The target is a DUF4156 domain-containing protein from a Burkholderiaceae bacterium.

Target sequence: MKKPTKLLLGLMCATPLVASAVTHYTVAHTRIHGQDVIIFPVSGKMKAVPSSDKEALVRGLTRCANSAGLSGRAVIAWPNHNGTVGAYGPKKVIPHFETINMNWVTQRVNKKLACD

Starting nanobody, numbered sequentially along the chain: DVQLVESGGGLVQAGGSLRVSCAASGRTSYIDVMGWFRQAPGKEREFVAAINLSGGSTYYADSVKGRFTISRDSAKNTVYLQMNSLKPEDTAVYYCAAALPVLDGVYYSENDYNYWGQGTQVTVSS

Co-folded model of the target and the binder:
Amino acid sequence: MKKPTKLLLGLMCATPLVASAVTHYTVAHTRIHGQDVIIFPVSGKMKAVPSSDKEALVRGLTRCANSAGLSGRAVIAWPNHNGTVGAYGPKKVIPHFETINMNWVTQRVNKKLACD
Amino acid sequence: DVQLVESGGGLVQAGGSLRVSCAASGRTSYIDVMGWFRQAPGKEREFVAAINLSGGSTYYADSVKGRFTISRDSAKNTVYLQMNSLKPEDTAVYYCAAALPVLDGVYYSENDYNYWGQGTQVTVSS
């Protein structure tokens, strides 16, 4: 039994909480073709990122999302200049992104996620 | 693909100033956010400052706000940290970092950054 002996001095516990500089991702957690996915809307500049760096990013985002209790695998989705959507993630779901615009994604945003 | 090299660290008296630099090379066209972190001996690495290269927005940890200024050169491939009014508790290895363009704005957690430099030592003597 771990009881402090003399903590009844009426001390208001005013421990200063340092504001945590935690970055949050705004994501769409949904199901596409029977696959749970966590869709991360990202900058169109992502198109120029090498596939190996996209792979590493998506792997890390999947781990973070799963640790936060979101099932499935991460997909990054970005607007192309012609209004189509680029995507990187599980091959099963990529054809779906060829049929939508970014409004489809943003309308399904439903979670905030901190990756740490 | 992206390589970051810090320079300009050294020894400085308390109350003095120092500028550290970070040169980015390789495929940098998709890098919008660069930042500085620091790690003192026996402590966790902490956020210092970040800059969004597209809009020029800057962000600072409370412990350095008003004393440190992050900036960039006109070519947008070198980022500077001007450190004024230095204190012994600013002693650390300073790391440059760059992030993939996943978020708008700037990123505060070290886990949001994908490319890291080797670090440069800053020592502030009393």

However plausible they seem, all structures and binding effects described here are computed predictions, not measurements.

## Mutant 1

The starting design, our first reference, receives S to Y at position 29 and L to F at position 103. Binder S29 grazes target K45, while L103, in CDR3, rests against target T23 and Y25.

The mutant ranks far worse and is dropped. It has no reliable pose, so we cannot tell whether either aromatic ring is too bulky.

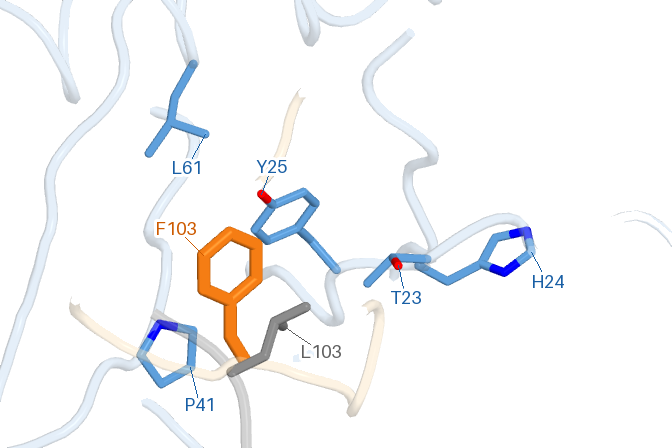
L to F at position 103 is overlaid on the reference pose, with the old side chain gray, the new one orange and target T23, H24, Y25, P41 and L61 blue. Dashes in these pictures mark polar contacts in a single prediction; the description keeps to bonds found in a majority of the models.

## Mutant 2

Next come L to I at position 100 and Y to I at position 108. Binder L100 lies against target V49 and L57; Y108 contacts target A21 and makes a backbone hydrogen bond to T23.

The pair is predicted to weaken binding. No dependable pose emerges, though isoleucine, which branches nearer the backbone, may fit the hydrophobic patch less well than leucine.

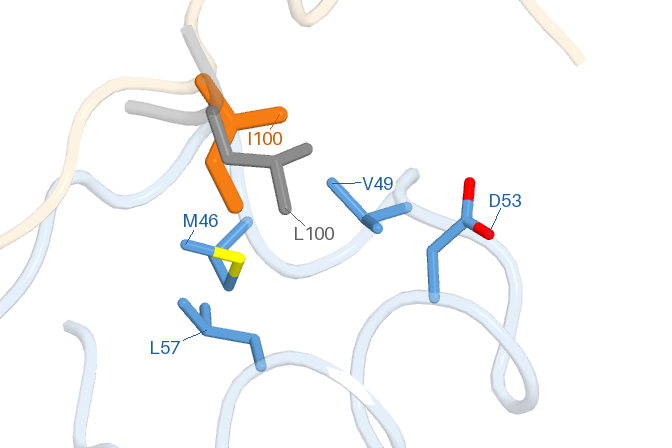
L to I at position 100 is overlaid on the reference pose beside target M46, V49, D53 and L57.

## Mutant 3

This mutant combines L to F at position 100, facing target V49 and L57, with D to Q at position 112, where aspartate hydrogen-bonds to target T23 and Y25.

It underperforms badly in silico and cannot be placed with confidence. Crowding by phenylalanine and loss of the aspartate's bonds are both possible causes.

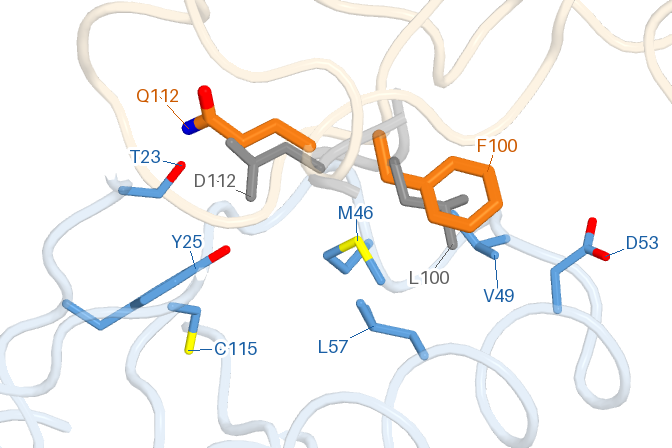
L to F at position 100 and D to Q at position 112 appear with target T23, Y25, V49 and L57.

## Mutant 4

The mutations are Y to F at position 107 and S to N at position 109. Binder Y107 skims target T23, and S109 lightly touches target A21, T23, C115 and D116.

They are predicted to be tolerated, ranking about level, and the reference stays. F107 has no lasting contact, and N109 only brushes target A21 and D116. Hydrogen bonds from binder Y108 to target T23 and binder D112 to target Y25 disappear, suggesting that neither is essential.

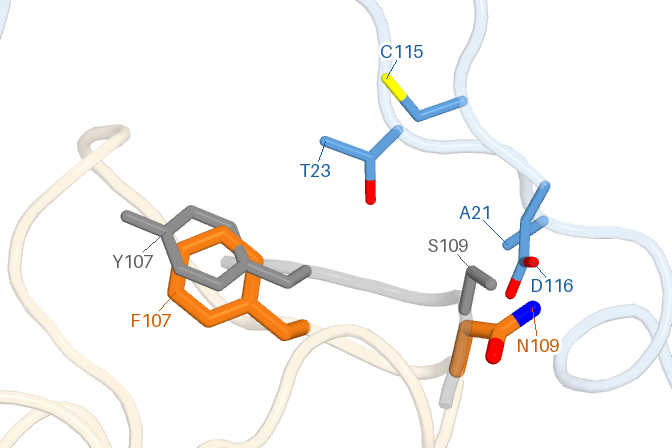
Y to F at position 107 and S to N at position 109 appear with target A21, T23, C115 and D116.

## Mutant 5

Here we take Y to T at position 108 and D to E at position 112. The tyrosine meets target A21 and T23, and the aspartate bonds to target T23 and Y25.

The mutant outperforms the reference in silico and replaces it. T108 sits against target A21 and hydrogen-bonds to its backbone, while E112 contacts target T23 without either former bond. Threonine's short reach may suit this loop backbone, though the two effects are not separated.

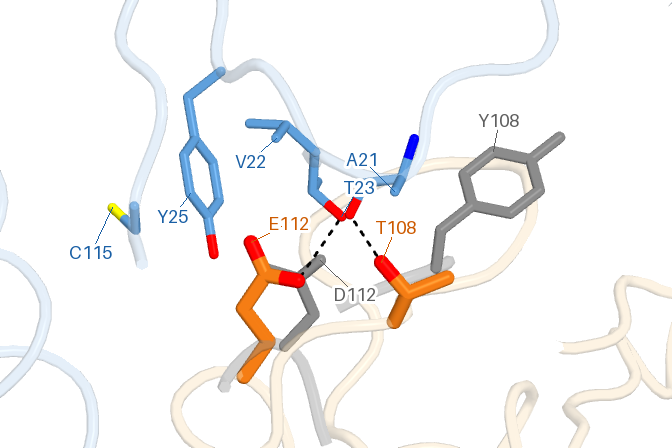
Y to T at position 108 and D to E at position 112 appear with target A21, V22, T23 and Y25.

## Mutant 6

The new reference receives L to I at position 100 and Y to D at position 107. Binder L100 still meets target V49 and L57, and Y107 now leans on target T23.

The combination is predicted to be very harmful, and no trustworthy pose results. Both mutants containing I100 have fared poorly, which casts suspicion on isoleucine without isolating it.

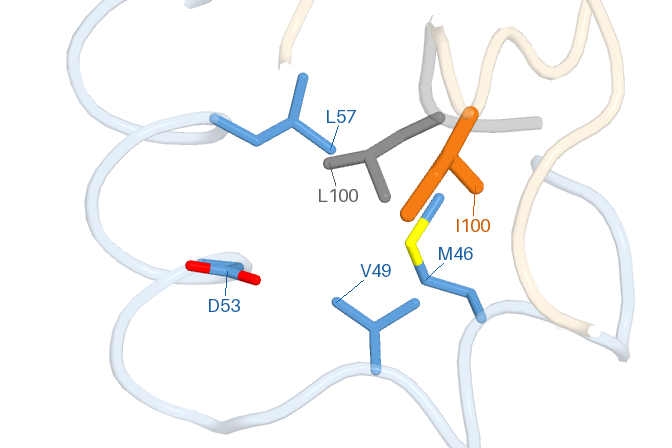
L to I at position 100 is superimposed on the reference pose near target M46, V49, D53 and L57.

## Mutant 7

Four mutations arrive together: R to S at position 27, I to L at position 31, G to S at position 55 and S to R at position 109. Binder R27 contacts target P50, I31 and G55 have no stable partner, and S109 grazes target C115 and D116.

The set is predicted to strengthen binding and becomes the reference. R109 lies along target T23, hydrogen-bonds to the C115 backbone and forms a salt bridge with D116. S27 and S55 make no steady contact, L31 brushes target K45, and binder D32 loses its salt bridge to that lysine. A long, positive side chain reaching an acidic partner is a plausible source of the gain, but the other mutations may contribute.

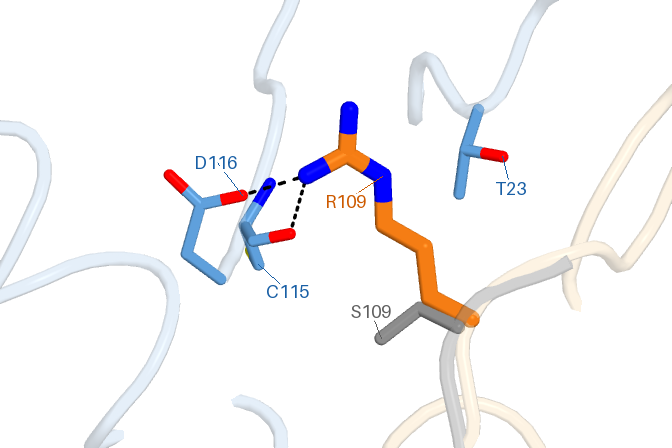
S to R at position 109 is shown with target T23, C115 and D116.

## Mutant 8

Consider S to Q at position 29 with R to V at position 109. The serine skims target K45, and the arginine engages target T23, C115 and D116.

This mutant ranks far worse. Its pose is uncertain, but valine is short and uncharged and could not keep the salt bridge, which may explain part of the loss.

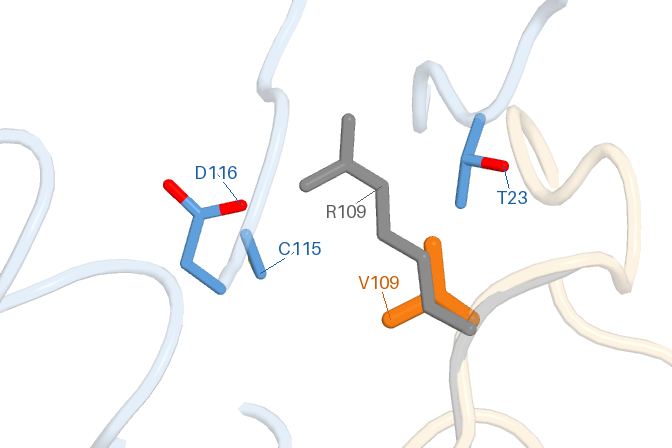
R to V at position 109 is overlaid on the reference pose beside target T23, C115 and D116.

## Mutant 9

The next pair is Y to T at position 30 and T to L at position 108. Binder Y30, in CDR1, spreads across target K45, A48, V49 and P50, whereas T108 now only grazes target T23.

These mutations are predicted to be severely damaging, leaving no credible pose. Threonine is probably too small to cover the surface under the tyrosine ring, although L108 may also matter.

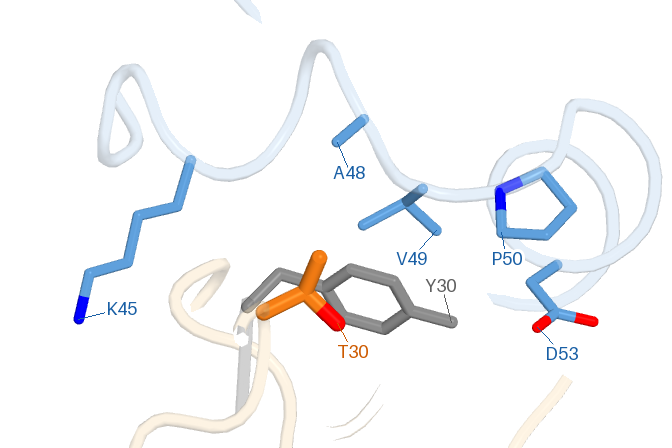
Y to T at position 30 is overlaid on the reference pose beside target K45, A48, V49 and P50.

## Mutant 10

Now S to G at position 29 accompanies D to L at position 104. The old residues touch the target only lightly, at K45 and H24 respectively.

Binding is predicted to weaken greatly. There is no reliable pose, and such faint contacts do not explain the result. Altered loop shape is one possibility.

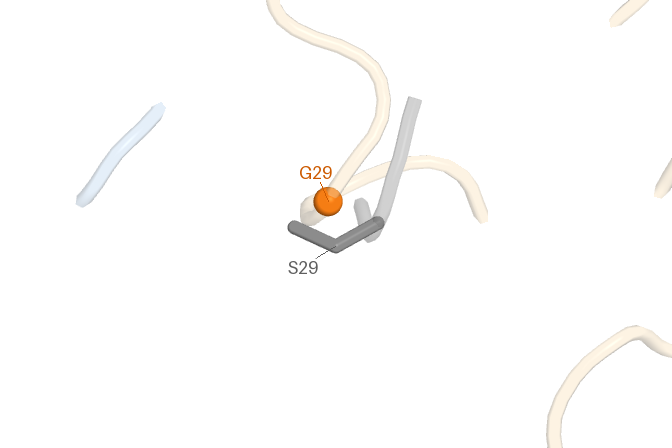
S to G at position 29 is shown, with no target residue near enough to draw.

## Mutant 11

This mutant carries Y to Q at position 30 and R to N at position 109. The tyrosine covers target K45 and A48 through P50, and the arginine pairs with target D116.

In silico it underperforms by a wide margin, with no convincing pose. Asparagine was tolerated in mutant 4, but there it replaced serine. Here it presumably costs a salt bridge, while glutamine removes an aromatic surface.

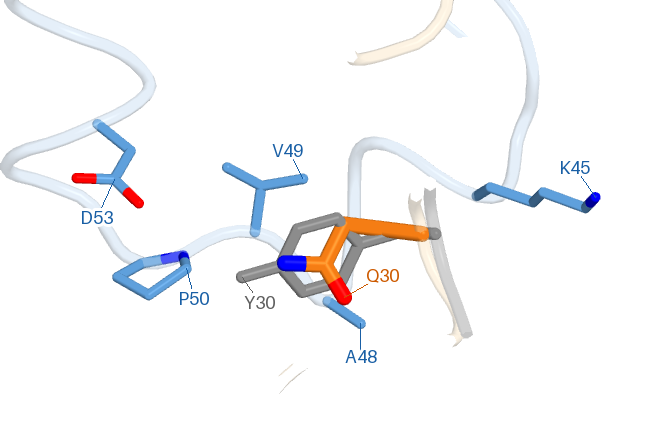
Y to Q at position 30 is superimposed on the reference pose near target K45, A48, V49 and P50.

## Mutant 12

The mutations are Y to L at position 59, V to F at position 102, T to K at position 108 and E to Q at position 112. Binder V102 nestles among target Y25, V42, L57 and L61. Y59 has no steady partner, T108 skims target T23, and E112 skims target T23 and Y25.

The mutant ranks far worse. F102 adds contact with target F40 and a backbone bond to S43, K108 bonds to the target V18 backbone, Q112 grazes target T23, and L59 stays free. However, the pose shifts: despite some gains elsewhere, binder S54, P101 and L103 lose interactions with target K45, S43 and Y25 respectively. Phenylalanine may overfill the site and displace its neighbours.

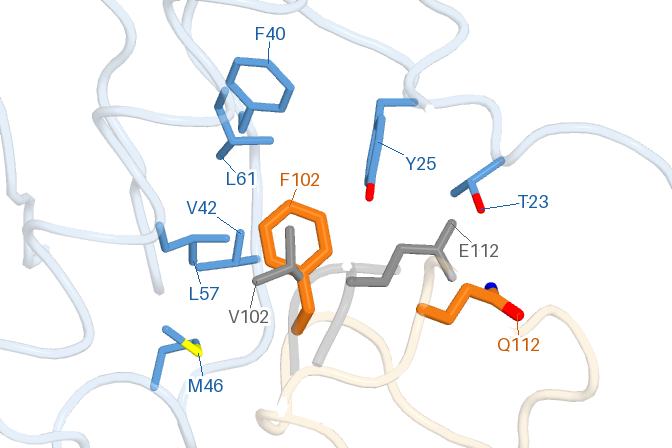
V to F at position 102 and E to Q at position 112 appear with target T23, Y25, F40, V42, L57 and L61.

## Mutant 13

Here Y to W at position 30 joins L to F at position 31, Y to F at position 59 and E to A at position 112. Only Y30 has substantial contact, around target V49. L31 brushes target K45, and E112 brushes target T23 and Y25.

The set is predicted to be highly damaging. Two enlarged CDR1 side chains might crowd each other, but without a dependable pose the cause stays open.

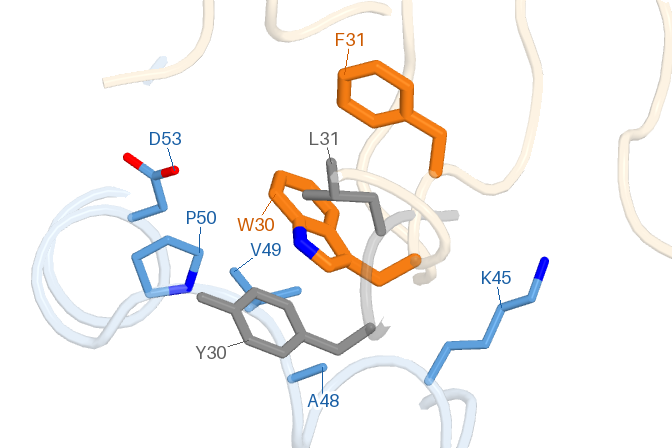
Y to W at position 30 and L to F at position 31 appear with target K45, A48, V49 and P50.

## Mutant 14

Next are S to D at position 54 and T to V at position 108. Binder S54, in CDR2, hydrogen-bonds to target K45, and T108 lightly touches target T23.

The pair is predicted to be advantageous and is carried forward as the reference. D54 forms a salt bridge with target K45, V108 grazes target A21, and binder R109 gains a hydrogen bond to the target T23 backbone. A carboxylate probably complements lysine better than a neutral hydroxyl does, though valine may also help by settling CDR3.

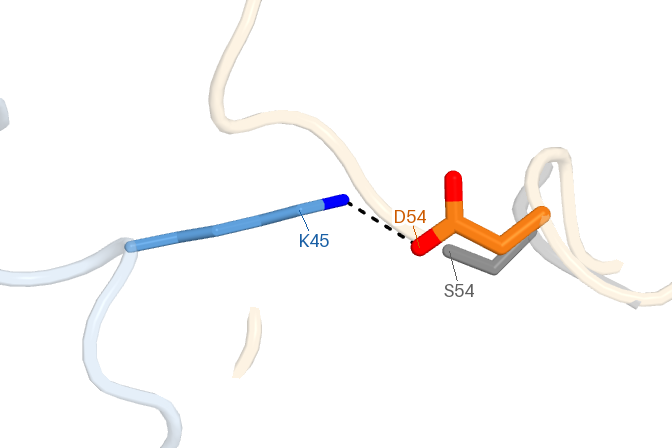
S to D at position 54 is shown beside target K45, with the old binder overlaid on the new pose.

## Mutant 15

This mutant has S to G at position 57, L to Y at position 103, N to L at position 111 and E to D at position 112. Binder S57 lacks stable contact, and L103 now rests on target V22 and Y25. N111 skims target C115 and D116, and E112 skims target Y25.

It underperforms heavily in silico. Y103 contacts target T23 and hydrogen-bonds to Y25, D112 bonds to target T23, L111 presses on target D116, and G57 stays free. The added bonds do not explain the decline; lost packing on target V22, or a nonpolar leucine against the charged D116, might.

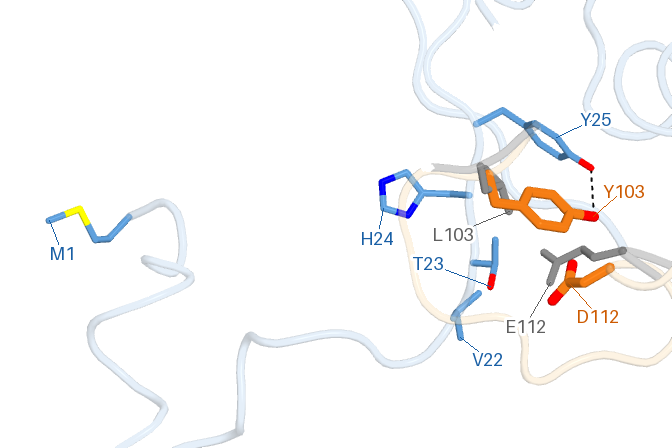
L to Y at position 103 and E to D at position 112 appear with target V22, T23, H24 and Y25.

## Mutant 16

Take D to A at position 32, L to F at position 103, V to M at position 106 and Y to D at position 115. Binder D32 grazes target K45, and L103 meets target V22 and Y25. V106 contacts target A21 and pairs backbones with V22, while binder Y115 lies against target D53 and hydrogen-bonds to it.

Binding is predicted to weaken sharply, and no reliable pose is found. Among several possible causes, the new aspartate could repel target D53.

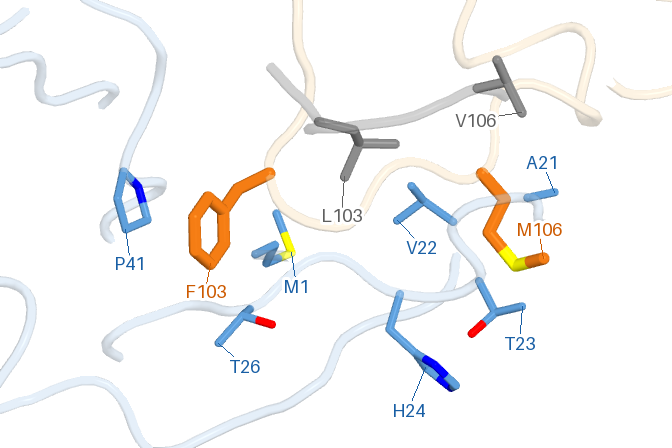
L to F at position 103 and V to M at position 106 are overlaid on the reference pose near target A21, V22, T23 and H24.

## Mutant 17

The mutations are L to I at position 31, D to Y at position 32, L to W at position 103 and E to I at position 112. Binder L31 and D32 brush target K45, L103 sits on target V22 and Y25, and E112 skims that same tyrosine.

The mutant ranks far worse. W103 adds target H24 to leucine's partners and Y32 leans on target K45, while I31 and I112 make little or no contact. The backbone bond to target S43 passes from binder P101 to V102, and binder Y30 trades target A48 for a bond to D53. The bulky rings may be pushing the loops out of place.

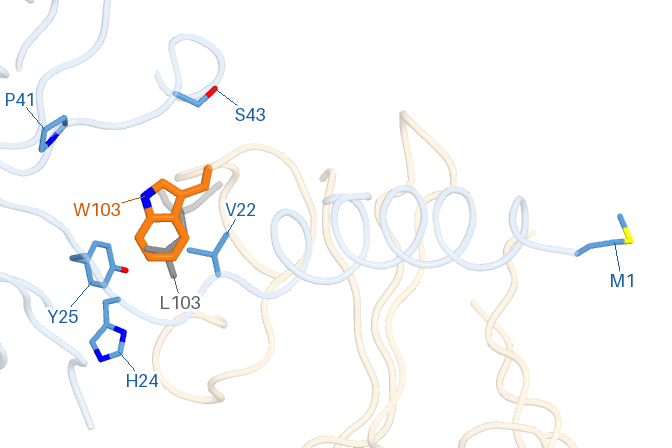
L to W at position 103 is shown with target V22, H24, Y25, P41 and S43.

## Mutant 18

Here L to T at position 103 comes with G to E at position 105. The leucine contacts target V22 and Y25, and the glycine just reaches V22.

The pair is predicted to be harmful, and the reference stands. T103 rests only on target T23, E105 grazes target V22 through H24, and binder R109 loses its bond to the target T23 backbone. Threonine is probably too small and polar to replace leucine's packing.

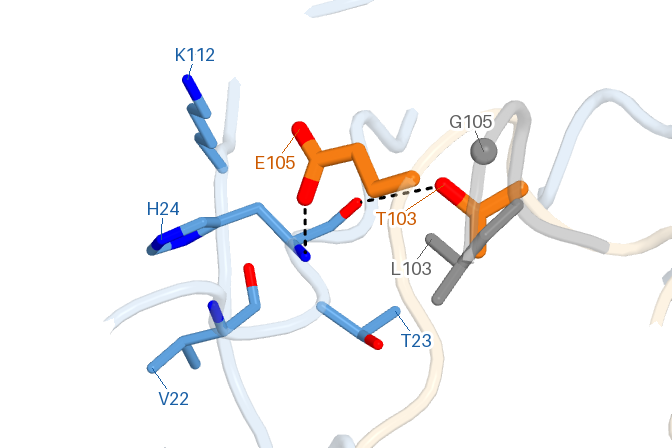
L to T at position 103 and G to E at position 105 appear near target V22, T23 and H24, with the old binder overlaid on the new pose.

## What the predictions favor

The best design is mutant 14, which ranks far better than the start. It accumulates S27, L31, D54, S55, V108, R109 and E112 from mutants 5, 7 and 14.

Final sequence: DVQLVESGGGLVQAGGSLRVSCAASGSTSYLDVMGWFRQAPGKEREFVAAINLDSGSTYYADSVKGRFTISRDSAKNTVYLQMNSLKPEDTAVYYCAAALPVLDGVYVRENEYNYWGQGTQVTVSS

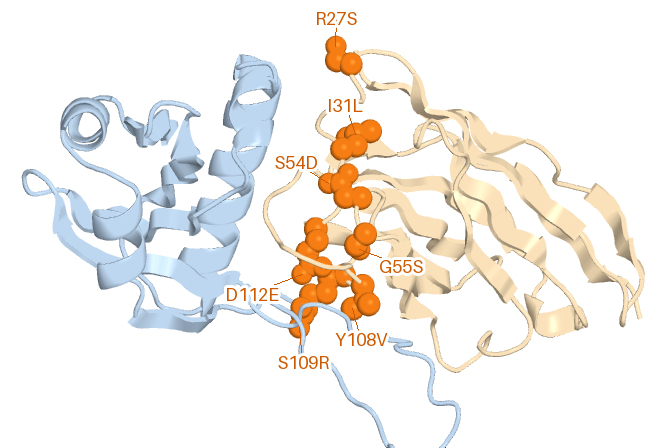
The final complex shows the target in pale blue and the binder in pale orange, with side chains that differ from the start as orange spheres.

The predictions favor a CDR3 core of modest aliphatic side chains: L100 against target V49 and L57, V102 among target Y25, V42 and L57, and L103 on target V22 and Y25. Binder P101 and V106 secure this loop through backbone bonds to target S43 and V22. Tyrosines flank it, with Y30 over target K45 and A48 through P50, Y59 on target S20 and A21, and Y115 bonded to target D53. Complementary charges complete the interface: an acid at position 54 for target K45, and arginine at position 109 for target D116.

Because mutations always come in groups, the cautions are inferences. The predictions favor avoiding aromatic residues at binder positions 100, 102 and 103, isoleucine at 100 and threonine at 103. They also favor retaining Y30 and R109, and perhaps S29, since every mutant replacing it ranks far worse. Extra contacts alone are a poor guide here: the modelled target prefers an undisturbed hydrophobic core with matched charges at its edges.